Minibinder mutations against a DUF2947 family protein

The starting design is a 66-residue minibinder that rests its second and third helices against a DUF2947 family protein from Gammaproteobacteria. All structures and effects on binding described here come from computation, not from measurement.

Target sequence: MNYTPLKEYRHAWFYHHKDMPVSAEDLEFIKPMTPARAYQLWTQMISKQSDDITELAKDDWASHSQTWVEEGAWQSAWDSESLDLPDSFNLYFSWDNQTVVYFCYGAEHIVETRWDVFRRCWKNFLFIDDSPILLGKKRKEVAQFFQNGSFRLGQRP

Starting design: PEDFEELLAEMERVSAEFSGSIEIEDLLEMFARRRRRGEITPFALRRFKDILAFIEREAEERRRRQ

Co-folded model of the target and the binder:
Amino acid sequence: MNYTPLKEYRHAWFYHHKDMPVSAEDLEFIKPMTPARAYQLWTQMISKQSDDITELAKDDWASHSQTWVEEGAWQSAWDSESLDLPDSFNLYFSWDNQTVVYFCYGAEHIVETRWDVFRRCWKNFLFIDDSPILLGKKRKEVAQFFQNGSFRLGQRP
Amino acid sequence: PEDFEELLAEMERVSAEFSGSIEIEDLLEMFARRRRRGEITPFALRRFKDILAFIEREAEERRRRQ
């Protein structure tokens, strides 16, 4: 199986907070991966050598300084009542709304959604802020968020 | 730093109200890692308080459903 039903996902409650409501339609596109499927994607797209997103291997593309071309801050956006991501974040990604995205917390912990759903619900996804990586299916642009309130934007090989 | 330890202890207490601690385990490990690395900034504390408030609200809602 590739997906865990959202109702059975251990962090389903991220998406049920009344101050950050997620529409029923958007919930249908929030698809946690099974650990096995997540690990398959992780080894294909992030690292064959490390299982720890906070301590990736030297040879992993995310560890190369040249991968990353822009930095920004998400502190103000998080504190804002607006649901908008920072402008520099939105401008970097010219993905269509239907682009499949993967929000990667770790080797066995990846949630699949759509780009438009992520843009509406990014705060719900960032309950865990310890180095998650955003990937797009068949896309080279990537992002990573950090617990200090910064993010970086780049391109994977 | 004293506020961070109090918040971590409170999160551990509240986690016992969830169906198994696994729902909170990732968050607890995230904050424990932050403590070990000395990465406690004003924003990190604000985030911790926000997340703890979300957890407390969810625990309250679960009690109401019981």

On binder helix 2, D26 pairs with target R10, M30 lies against target I128, and R33 and R34 form salt bridges to target D130 and D129. On helix 3, F43 and R47 meet target W74 and W78, while I51, F54 and I55 cover a patch that includes target W13, H17 and F127. Each mutant is made from, and compared with, the best design so far, called the working design. Mutations are always in the binder.

1. R34→L with F43→Y reduces predicted binding. L34 still touches target Q147 but loses the hydrogen bond to it and the salt bridge to target D129. Y43 keeps target Q75 and N148 but leaves W74, W78 and G149. Binder R47 also loses its bridge to target D129, so lost charge pairing and poorer aromatic packing may both contribute.

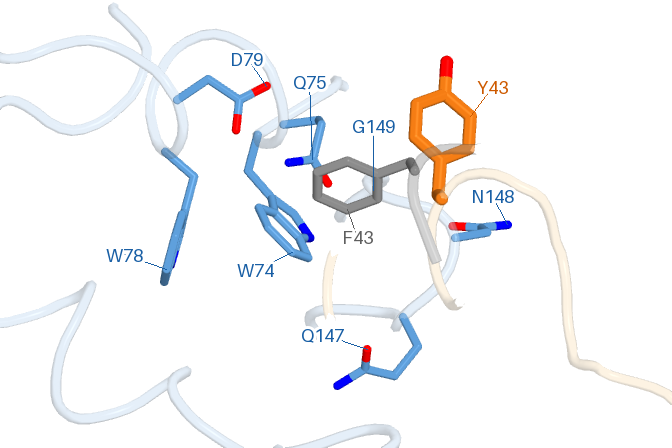
F43→Y near target W74, Q75, W78 and N148, with the old side chain gray, the new one orange and target residues blue. Dashes in these pictures mark polar contacts in a single prediction; the text goes by what most predictions agree on, which may be fewer bonds.

2. With R33→K, I55→W and R62→V, predicted affinity is much lower. R33 bridges to target D130, I55 rests on target W13, and R62 only grazes that ring. The model cannot place the mutant reliably, so its contacts are unknown, though a tryptophan at 55 might crowd target W13.

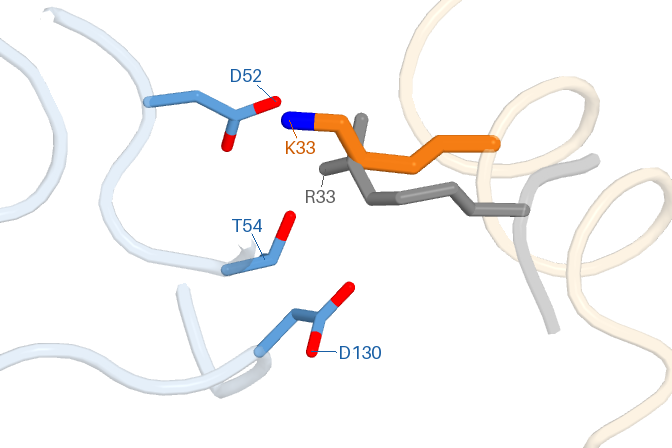
R33→K beside target D52, T54 and D130.

3. R46→A, R47→K and F54→E make the design far less likely to bind, by the model, and its position becomes uncertain. R46 normally pairs with target D79, and F54 touches target H17, M20 and F127. R47 bridges to target D129 and hydrogen-bonds to the backbone of target L126 and F127, a network that lysine probably cannot reproduce despite its matching charge.

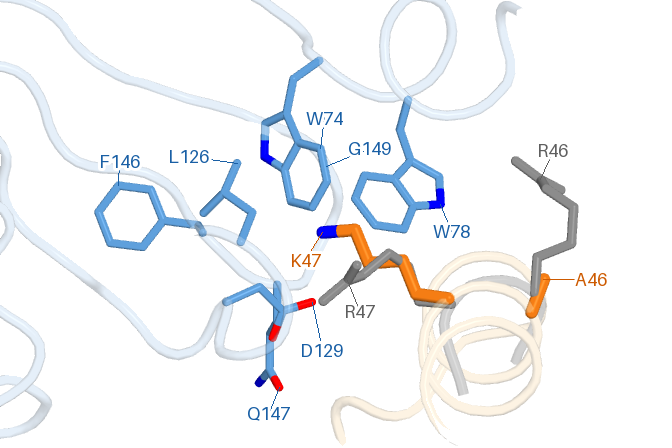
R47→K and R46→A, overlaid on the earlier pose, with target W74, W78, L126 and D129.

4. R33→Q with R37→K improves predicted binding. Q33 gives up the salt bridge to target D130 and has no lasting partner, while K37 takes over that bridge in place of arginine's hydrogen bond to target T54. Binder M30 gains target F14, and loop residue T41 gains packing and a backbone hydrogen bond with target Q147. The benefit may lie in this wider settling, and neither mutation can be credited alone. Both enter the working design.

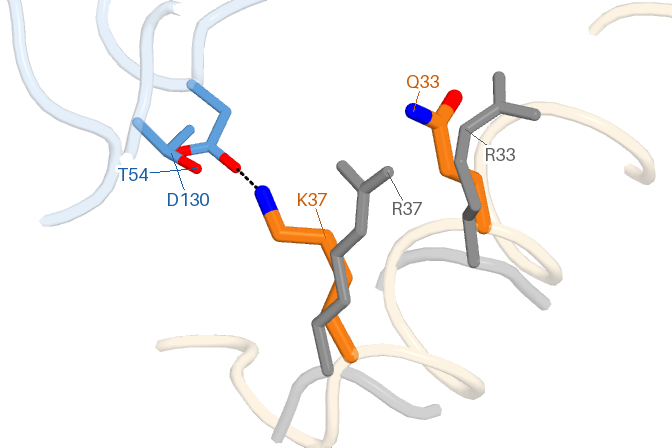
R37→K and R33→Q near target T54 and D130, with the old binder overlaid on the new pose.

5. The predicted effect of K37→Y with I55→M is strongly negative. Tyrosine cannot keep the salt bridge to target D130, and methionine replaces a branched side chain on target W13 with a more flexible one. Either could matter, but there is no dependable model of the complex to show how.

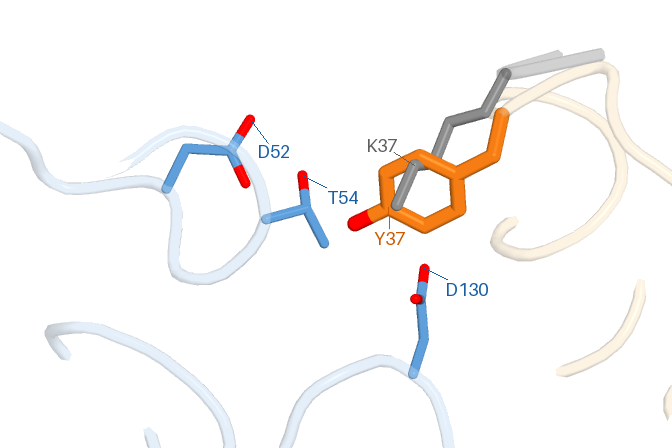
K37→Y, overlaid on the earlier pose, near target D52, T54 and D130.

6. R46→Y and E58→N, both on helix 3, sharply lower predicted affinity. Y46 touches target D79 without the former salt bridge, and N58 loses steady contact with target K18. Binder M30 also leaves target F14, and binder T41 loses its hydrogen bonding to target Q147. Removing charges that complement the target is a plausible cause.

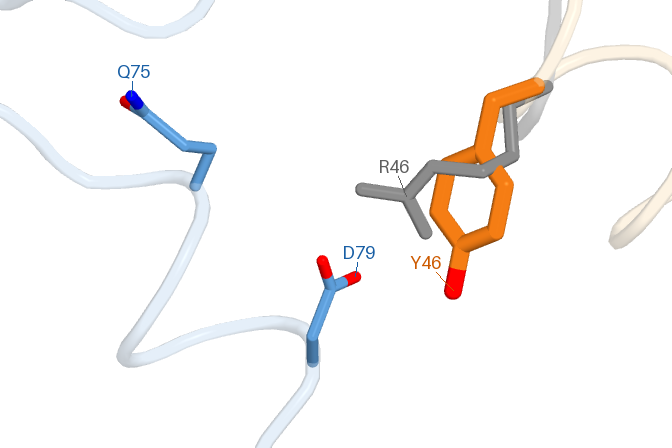
R46→Y beside target Q75 and D79.

7. Predicted binding is greatly reduced by E23→D with M30→F. In the working design E23 lies against target W13, and M30 fits among target H11, W13, F14 and I128. The mutant has no well-defined placement. Aspartate may fall short, or a rigid ring may not fit where methionine can bend.

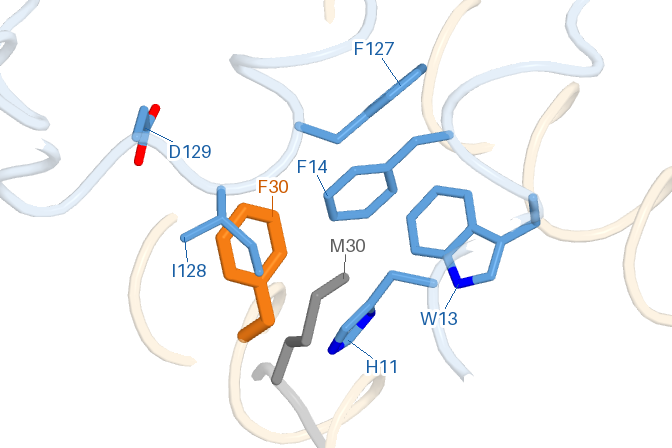
M30→F among target H11, W13, F14 and I128.

8. The mutant carrying P42→A and F54→E is much less likely to bind, by the model, and cannot be positioned with confidence. P42 has no consistent target contact, but may shape the start of helix 3. F54 lies along target H17, K18 and D19, where glutamate would remove a ring and could be repelled by the aspartate.

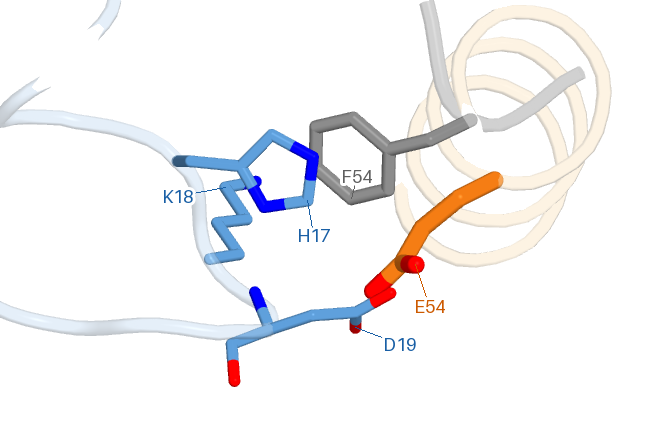
F54→E, overlaid on the earlier pose, near target H17, K18 and D19.

9. Together, F43→L, R46→Y and F54→R have a large negative predicted effect. They remove the ring against target W74 and W78, the charge paired with target D79, and the ring on target H17. The new arrangement is too uncertain to say which loss matters most.

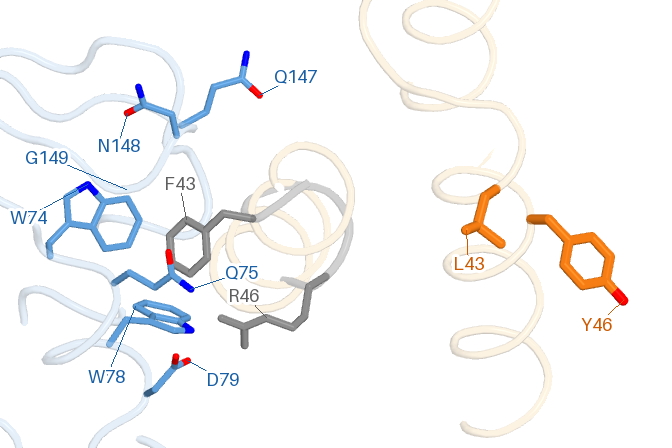
F43→L and R46→Y, overlaid on the earlier pose, with target W74, Q75, W78 and D79.

10. D26→M with I55→L gives much lower predicted affinity. M26 touches target R10 and H11 but loses aspartate's salt bridge to R10 and its hydrogen bonds to target H11 and W13. Binder M30 and T41 also lose packing with target F14 and Q147. L55 still meets target W13, which makes the polar losses at 26 the likelier explanation.

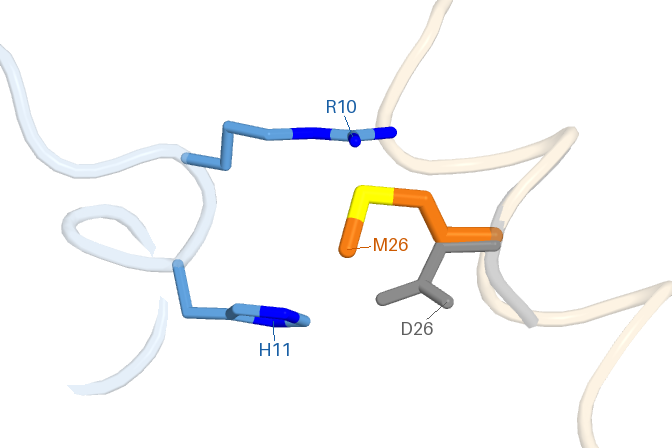
D26→M near target R10 and H11, with the old binder overlaid on the new pose.

11. With S15→R, T41→Y and D50→E, predicted affinity is higher. Y41 keeps its backbone hydrogen bond to target Q147 and lies against target Q147 and N148. E50, longer than the unengaged aspartate, hydrogen-bonds to target W78, although it nears the like charge of target D79. R15, on helix 1, makes no steady contact. Binder R34 and K37 gain salt bridges to target D130 and D52, respectively, while binder F54 leaves target K18 and D19. The added polar contacts may explain the gain, and all three mutations join the working design.

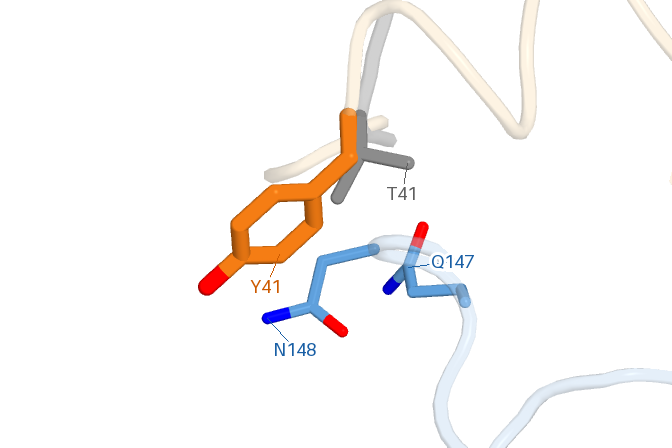
T41→Y beside target Q147 and N148.

12. E23→L with F43→H reduces predicted binding severely, leaving no trustworthy bound structure. E23 ordinarily touches target W13, and F43 sits among target W74, Q75, W78, N148 and G149. Histidine is smaller and more polar than phenylalanine and may suit that site poorly, though its effect is not isolated.

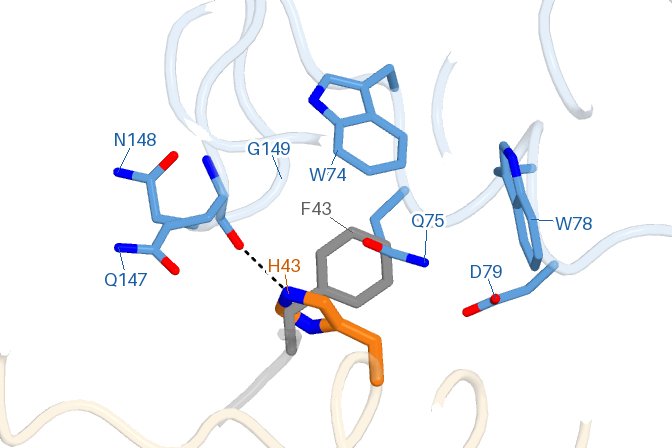
F43→H among target W74, Q75, W78 and N148.

13. For D26→W with E61→Y, the predicted effect is heavily negative. W26 contacts target H11, W13, F14 and I128, but aspartate's hydrogen bonds and its bridge to target R10 are gone. Y61 only brushes target K18, with which glutamate forms a salt bridge. Added packing apparently does not repay the lost polar pairing.

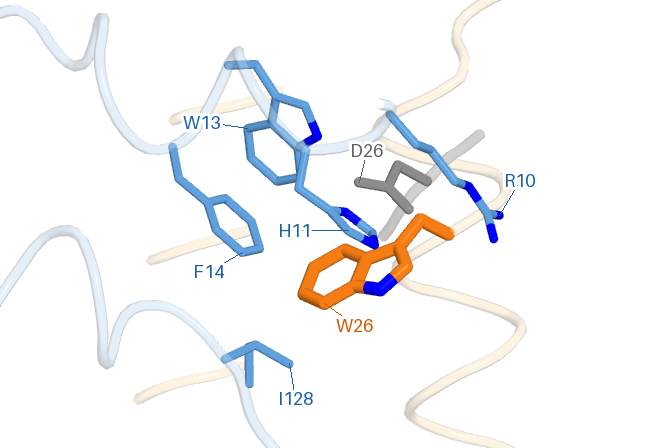
D26→W near target R10, H11, W13, F14 and I128.

14. Predicted affinity is far lower after M30→L, I51→A and F54→E. In the working design M30 meets target H11 and F14, I51 meets target W13 and F127, and F54 meets target H17. The mutant's placement is unresolved, but less nonpolar cover for these rings is a reasonable explanation.

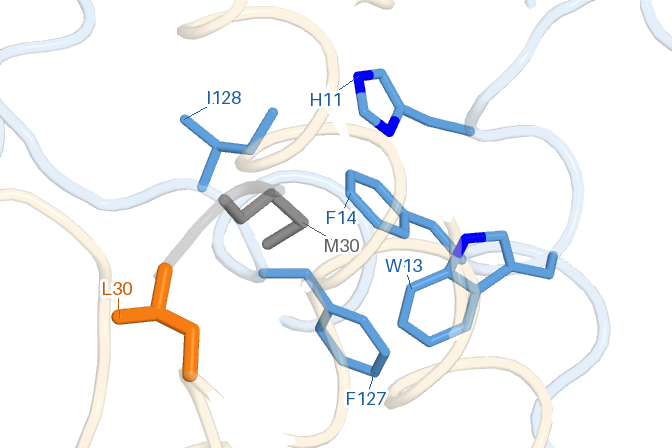
M30→L, overlaid on the earlier pose, with target H11, W13, F14 and I128.

15. D26→L, R47→W and F54→Y leave the design much less likely to bind, by the model. L26 keeps only packing against target R10. W47 lies on target W78 and F127, without the bridge to target D129 or the hydrogen bond to the target L126 backbone. Binder R34 loses its bridge to target D129 too. Y54 adds a hydrogen bond to the target K18 backbone, seemingly too little to compensate.

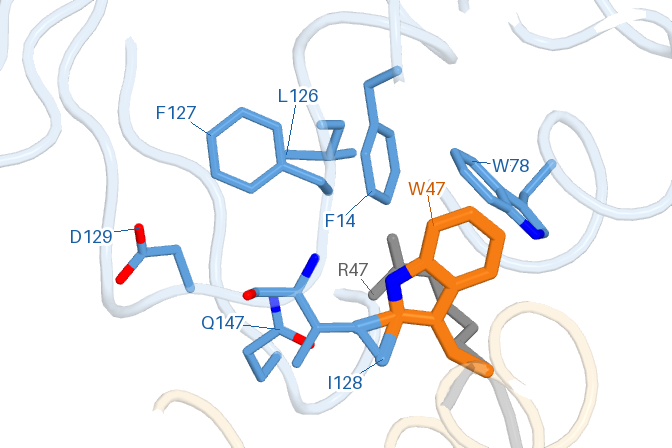
R47→W near target W78, L126, F127 and D129.

16. E39→D, I51→S and E58→R greatly reduce predicted binding. Loop residue E39 hardly reaches target Q147, whereas I51 rests on target W13 and F127, and E58 on target K18. No reliable complex emerges. Serine may leave the rings poorly covered, and arginine may repel the lysine.

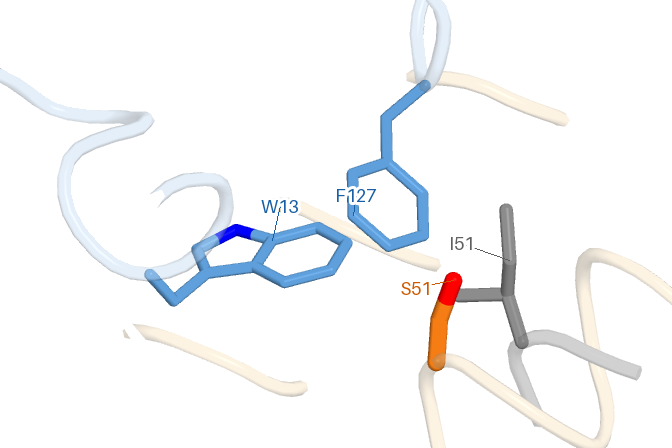
I51→S beside target W13 and F127.

The best design overall is mutant 11, which carries S15→R, R33→Q, R37→K, T41→Y and D50→E. Its predicted affinity is far higher than that of the starting design, and its interface is modelled with confidence.

Final design: PEDFEELLAEMERVRAEFSGSIEIEDLLEMFAQRRRKGEIYPFALRRFKEILAFIEREAEERRRRQ

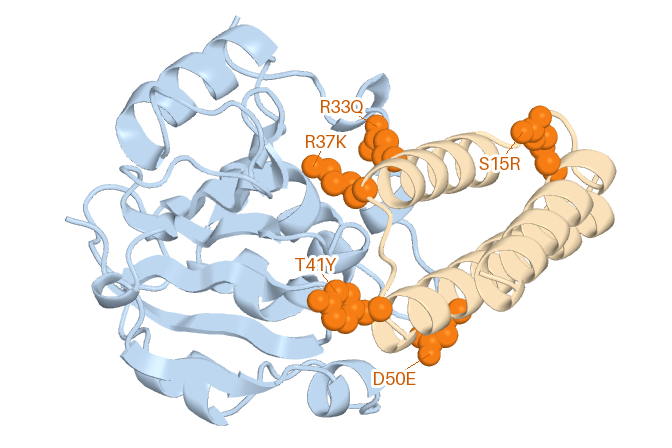
The final complex, with the target pale blue, the binder pale orange and side chains that differ from the start as orange spheres.

On binder helix 2, the predictions favor aspartate at 26 for target R10, H11 and W13, flexible methionine at 30 for target H11 and F14, and positive side chains at 34 and 37 for target D129, D130 and D52. In the loop, they favor a backbone hydrogen bond from position 41 to target Q147, with tyrosine accommodated there.

On helix 3, they favor phenylalanine at 43 against target W74 and W78, arginines at 46 and 47 for target D79 and D129, and glutamate at 50 reaching target W78. Nonpolar I51, F54 and I55 cover target W13, H17 and F127, and glutamates at 58 and 61 face target K18.

Because every mutant combines mutations, these preferences for single positions are inferences. The predictions argue against trading the salt bridges at 26, 34, 37, 46, 47 or 61 for hydrophobic bulk, replacing M30 or F43 even with similar residues, shrinking I51, or putting a charge at 54.